Binder edits against a SnoaL-like protein

The target is a SnoaL-like domain-containing protein from Algoriphagus.

Target sequence: MEKQHKNLELIQSFFIAYNQKDMEALGNILDSEITWNIPGEHPLSGLKKGVEEVLDYFKEMEYYQFQAANLVLGVNESFVVDCHQNWTDFNGKRFEVMSCLLWKIQGGKIKEVHNFPGDQKAVNDFFITNGR

Starting minibinder: DNFRNYLGAFGQNAQFMFDDPEMRQLARETYERLREIANDPAEKERVSEAFKNFMDAAKDYYVDGSDDEDELEEALRELAEVALQ

Predicted starting complex, target first:
């Protein structure tokens, strides 16, 4: 029986290492020049550049209590496509949106992440309304 | 609270942690149950050891390079046994 594709395992390792706050592992998983695009016109939008900015963004997602669950994955030698549902029950209100990520792997590390939310207006409104 | 962090990581991985369709279904059912109890302190405490053990096994497999998929499957079965009671 063959293992899952190594690029899928790399994406999985990122979420687990982040959850366990394993900074050494995160440095081996993320390219030092990683870019992570957060589209939209809200306080958290923008191109995150480098490991620190990416981790700062994930810390904001913890504050807002966002959860995600995969719906479908695709993979090849350079890319992973991850379509998932995001949601939060923040301040007693449910917000949810479907989103897709396109992950680019280069040199055995996550190099780029492109984010495609299914409803950009809803995402903008959420972060504008609930901004710190 | 580690429970919410574990739940986030599990949700992102549940569908593709396992090649076996039966194990994938068990992972998803277990995840959905854990979501249902996320705001119940007594239920969270009841499952917490098994959940931590599962997340430790996932780290061993995906981050630390263990090649032991059977250990990860066993940890999921033990978590499911507690969570789906």
């Amino acid at each position: 029986m063959e293992k899952q594709h190594k690029n899928l395992e790399l994406i999985q390792s990122f979420f687990i290492a982040y959850n366990q706050k394993d900074m050494e592992a995160l440095g081996n998983i993320l390219d030092s020049e990683i870019t992570w695009n957060i589209p939209g016109e809200h306080p958290l939008s923008g191109l995150k550049k480098g490991v620190e900015e990416v981790l700062d963004y994930f810390k904001e997602m913890e504050y807002y209590q966002f959860q995600a669950a995969n719906l479908v994955l695709g993979v090849n030698e350079s890319f992973v496509v991850d379509c998932h549902q995001n949601w939060t029950d923040f301040n007693g209100k449910r917000f949810e949106v479907m989103s897709c990520l396109l992950w680019k792997i280069q040199g055995g590390k996550i190099k780029e992440v492109h984010n495609f939310p299914g409803d950009q207006k809803a995402v903008n409104d959420f972060f504008i309304t609930n901004g710190r | 609270d580690n429970f919410r962090n574990y739940l986030g990581a599990f949700g992102q991985n549940a569908q593709f942690m396992f090649d076996d369709p039966e194990m994938r279904q068990l992972a998803r059912e277990t995840y959905e149950r854990l979501r249902e109890i996320a705001n119940d302190p007594a239920e969270k405490e009841r499952v917490s050891e098994a959940f931590k053990n599962f997340m430790d096994a996932a780290k061993d497999y995906y981050v630390d390079g263990s090649d032991d998929e059977d250990e990860l499957e066993e940890a999921l079965r033990e978590l499911a046994e507690v969570a789906l009671q």

Every structure and outcome here comes from computational prediction, and none is measured.

Is the combination of binder edits R4E, Q15H and Y61E neutral for binding? Prediction: no, it is very detrimental. In the parent, the starting design, Q15 rests against target N70, while R4 and Y61 only graze the target. The candidate cannot be placed reliably, so no new contacts explain the loss.

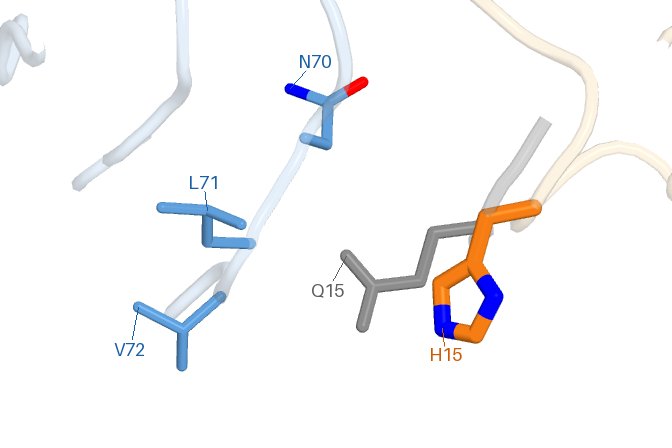
Q15H beside target N70, L71 and V72, with the old side chain gray, the new orange and target residues blue. Each close-up shows one of several predicted models, with close polar atoms joined by dashes; some don't hold up in repeat predictions, and the text doesn't count them.

If we introduce Y6D and G8N in helix 1, should we expect improvement? Prediction: yes, binding improves. Binder position 6 gives up packing on target N19 and just brushes Q20. Binder N8 packs on target Q67 and hydrogen-bonds to the A68 backbone, plausibly helping by offering an amide where glycine has no side chain. This candidate becomes the parent.

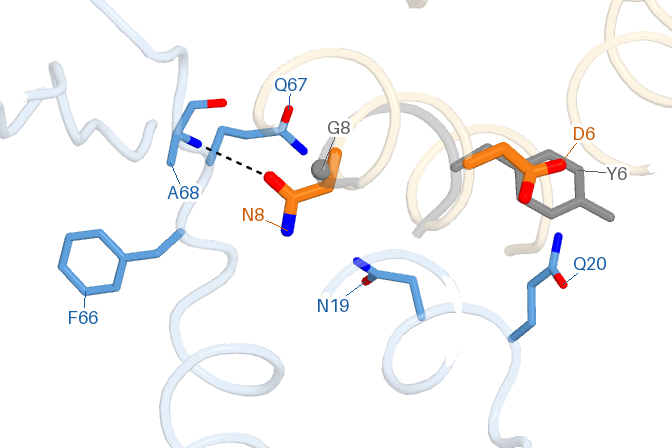
G8N and Y6D with target N19, Q20, Q67 and A68.

Is a candidate with A14V and M55K worth pursuing? Prediction: no, it binds far worse. The binder's loop residue A14 makes no lasting contact, and M55 in helix 3 only skims target Q20. With no dependable pose for the candidate, the cause is unclear.

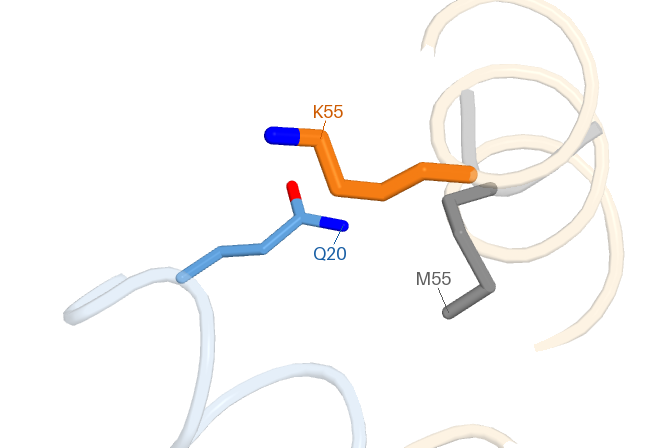
M55K beside target Q20.

Do Q15N, D19E and Y62F affect binding? Prediction: they don't appear to, and the parent stays. In the binder's loop, N15 shifts a hydrogen bond from the backbone of target L71 to that of N70. Binder D19 sits near the like-charged target E2, whereas the longer E19 packs along E2, K3 and Q4. Without the hydroxyl, binder F62 loses a hydrogen bond to target Q4 and contact with E9. Gains and losses may cancel.

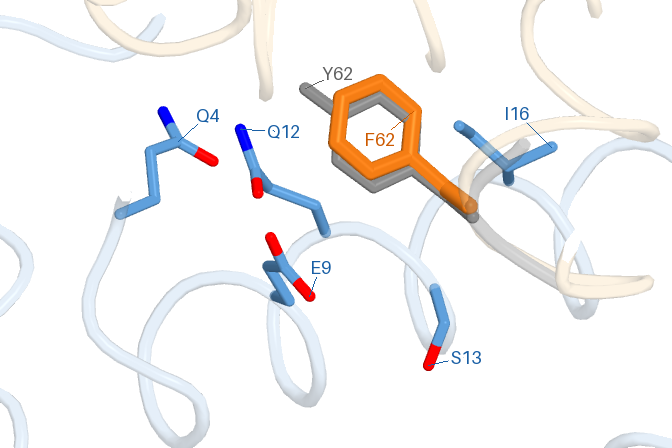
Y62F with target Q4, E9, Q12, S13 and I16.

How does affinity change with N13H, F16Y and Y31F? Prediction: it falls steeply. In the parent, N13 touches target Q12, Y31 touches target A69, and F16 lies on target N70, V72 and L73. A hydroxyl may suit that partly nonpolar patch poorly, but the candidate has no credible pose and no edit is isolated.

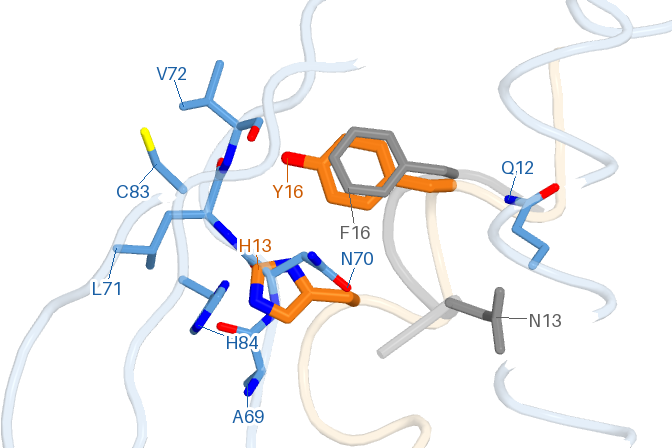
F16Y and N13H overlaid on the parent's pose, near target Q12, N70 and V72.

Are D6P and V63Y neutral together? Prediction: no, they are strongly detrimental, leaving no reliable pose. Proline could disturb binder helix 1. Binder V63 fits against the target helix at S13, I16 and A17, where tyrosine may be too bulky.

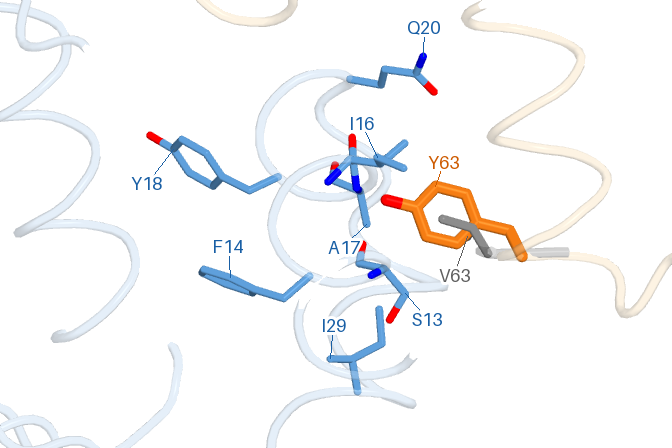
V63Y overlaid on the parent's pose, near target S13, I16 and A17.

Should we expect N8G and F16I to improve the binder? Prediction: no, expect a large decline, with no trustworthy pose. N8G removes the amide that reaches target A68, and F16I replaces the flat ring on target N70, V72 and L73 with a smaller, branched chain. Either could be responsible.

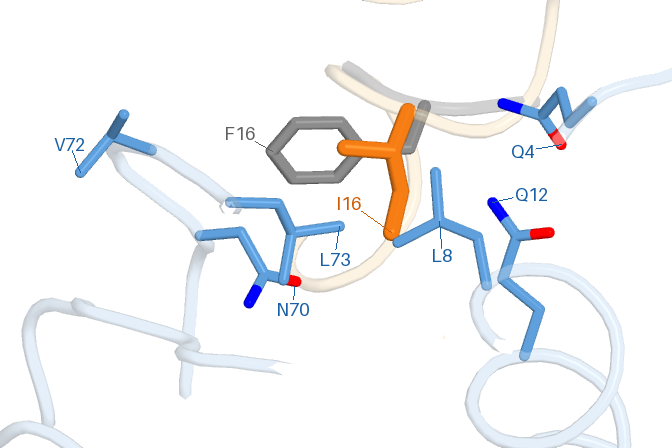
F16I overlaid on the parent's pose, near target N70, V72 and L73.

Is the combination of N13M, Q15N and D19E worth pursuing? Prediction: yes, it binds better. Binder N13 touches only target Q12, while M13 also reaches the hydrophobic F15 and I16. Binder N15 again bonds to the target N70 backbone, and E19 packs on target Q4. Those two loop edits make no net difference alongside Y62F, so methionine's nonpolar reach is a likely contributor. All three are carried forward.

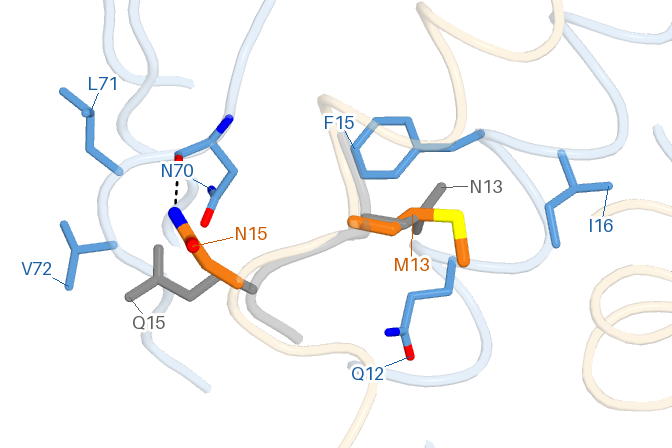
N13M and Q15N with target Q12, F15, I16, N70 and L71.

Do A14V, M55K and Y62F affect binding in this parent? Prediction: they seem to, and binding improves. Binder V14 now brushes target N70, and K55 packs on target Q20 with a backbone hydrogen bond. Binder F62 keeps target Q12 and I16 but lets go of Q4, E9 and S13. A14V and M55K fare badly as a pair earlier, so their effect apparently depends on the surrounding sequence. This is the new parent.

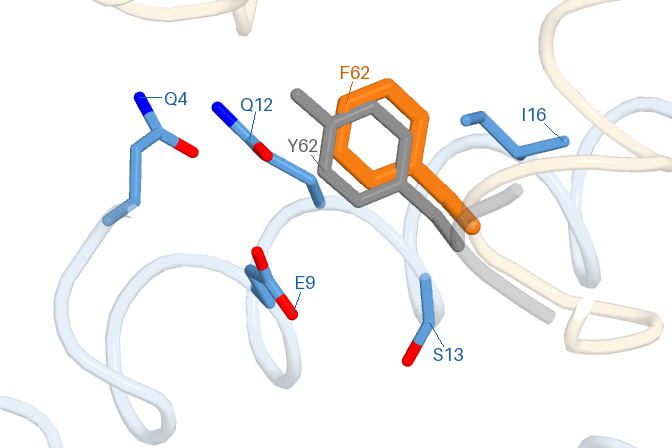
Y62F with target Q4, E9, Q12, S13 and I16.

What happens to affinity with N2A, F10M and F51M? Prediction: it rises. None of these positions, in binder helices 1 and 3, holds a steady target contact before or after. Elsewhere, binder N8 and Q12 gain hydrogen bonds to target N19 as D6 loses its own, and binder M13 regains target F15. The edits may act indirectly by adjusting how the helices sit, and all are kept.

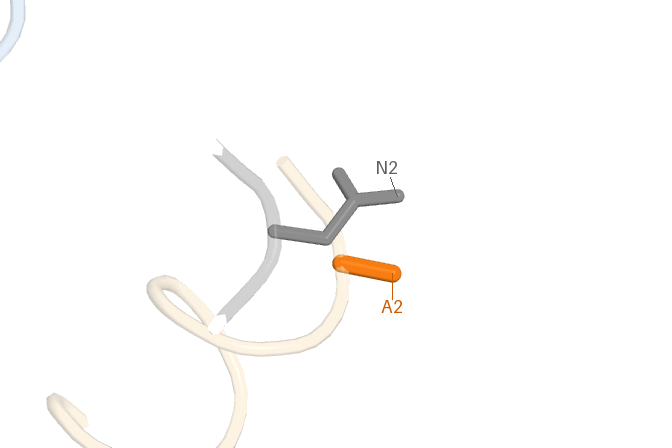
N2A, with no target residue close enough to draw.

Is it neutral to make N15Y, K55M and F62Y? Prediction: no, it is highly detrimental. Binder N15 hydrogen-bonds to target N70 and to the backbone of N70 and L71, whereas Y15 merely leans on N70. Binder M55 loses the hold on target Q20. Binder Y62 adds contacts, including a hydrogen bond to target Q12, but these seemingly cannot compensate. The parent stands.

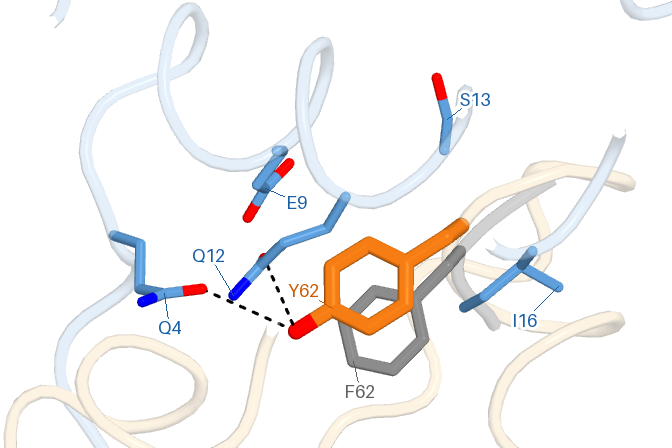
F62Y with target Q4, E9, Q12, S13 and I16.

Would N8Q, N15I and V63Y bring an improvement? Prediction: no, expect a sharp decline, without a dependable pose. N8Q lengthens the amide that bonds to target N19, N15I removes the one that bonds to the target strand, and V63Y again puts a large ring where valine meets target I16 and A17. Each is a plausible cause.

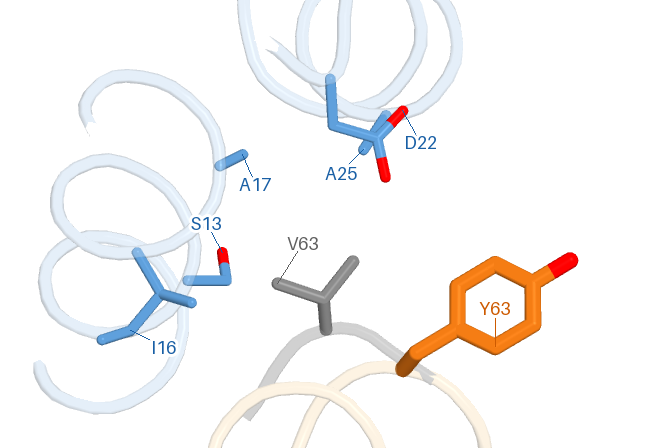
V63Y overlaid on the parent's pose, near target S13, I16 and A17.

Are V14A, E19D and F62Y worth pursuing? Prediction: no, the candidate binds much worse. Binder A14 loses a light touch on target N70, while Y62 adds target S13. Binder E19 packs on target K3 and Q4 and bonds to the Q4 backbone, but D19 hardly reaches them, probably being too short. Binder N15 and F16 also shed contacts, suggesting a loosened loop.

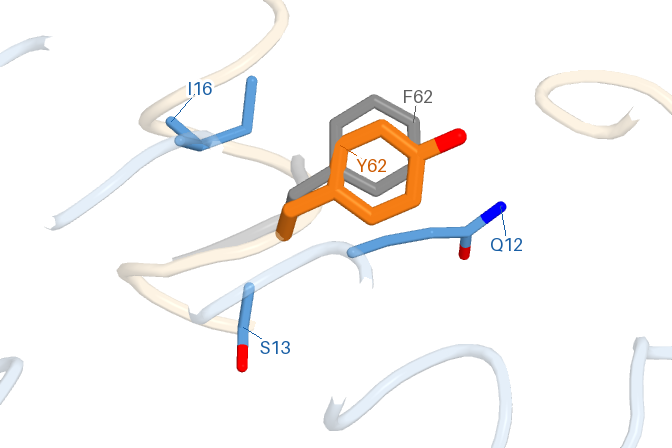
F62Y with target Q12, S13 and I16.

Do F16W and Y61F alter binding? Prediction: they seem to, and binding weakens greatly. Binder position 61 has no steady target contact either way, which points toward position 16. There phenylalanine packs on target L8, Q12, F15, N70 and L73, while tryptophan keeps only the packing on N70 and L73. The larger ring may not seat as deeply.

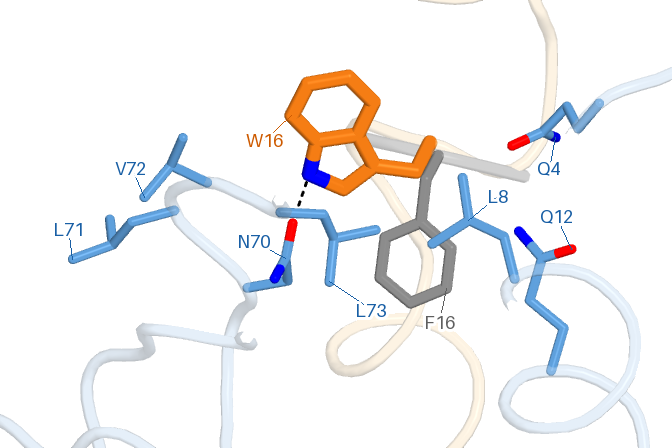
F16W with target L8, Q12, N70 and L73.

How does affinity respond to V14A, N15L and R35H? Prediction: it drops a long way. Binder H35, in helix 2, escapes arginine's like-charge encounter with target R94 and bonds to target Q67. However, binder A14 no longer brushes target N70, and L15 packs on target N70 and L71 without hydrogen bonds. Leucine resembles asparagine in size, so the missing amide probably matters.

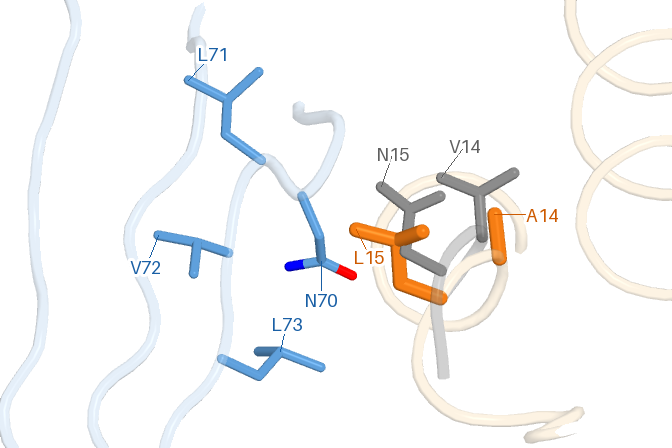
N15L and V14A with target N70, L71, V72 and L73.

Are N5D, E19Q and A58G neutral as a set? Prediction: no, they are very detrimental. Binder D5 retains little of asparagine's packing on target N19. Binder Q19 loses target K3 and the bond to the Q4 backbone, perhaps because it lacks a charge to attract lysine. Binder G58 grazes target I16 as alanine does, but may destabilize helix 3. The parent stays.

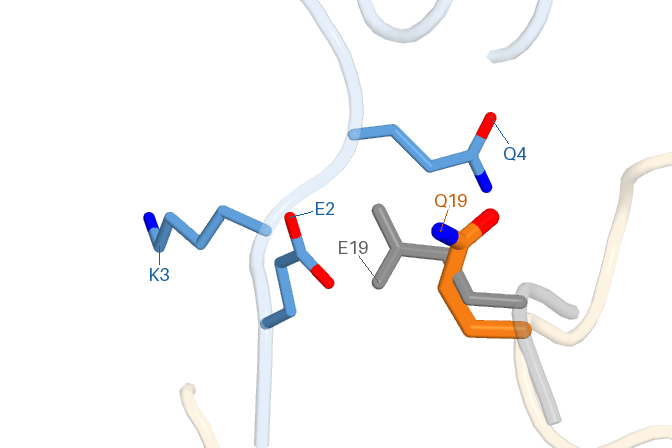
E19Q with target E2, K3 and Q4.

The best design is the candidate that adds N2A, F10M and F51M, and it is predicted to bind far better than the start.

Final sequence: DAFRNDLNAMGQMVNFMFEDPEMRQLARETYERLREIANDPAEKERVSEAMKNFKDAAKDYFVDGSDDEDELEEALRELAEVALQ

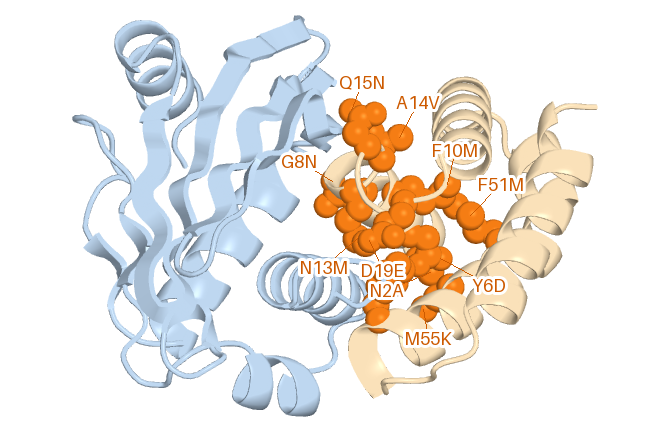
The final complex, with the target pale blue, the binder pale orange and side chains that differ from the start as orange spheres.

What does this target want from a binder? The predictions favor a nonpolar center, with binder F16 against target L8, F15 and L73, binder M13 against target F15 and I16, and binder F62 and V63 around target I16. Around it they favor polar groups of matching length: binder N15 at the target's N70 and L71 strand, beside a backbone bond from binder G11; binder N8 and Q12 at target N19; and binder E19 at target K3 and Q4. Binder V14 and K55, near target N70 and Q20, are favored only in the later background.

The predictions weigh against replacing binder F16, putting tyrosine at 63 or restoring it at 62, placing bulky or nonpolar residues at 15, and shortening or neutralizing E19. Since the edits come in groups, each of these preferences remains an inference.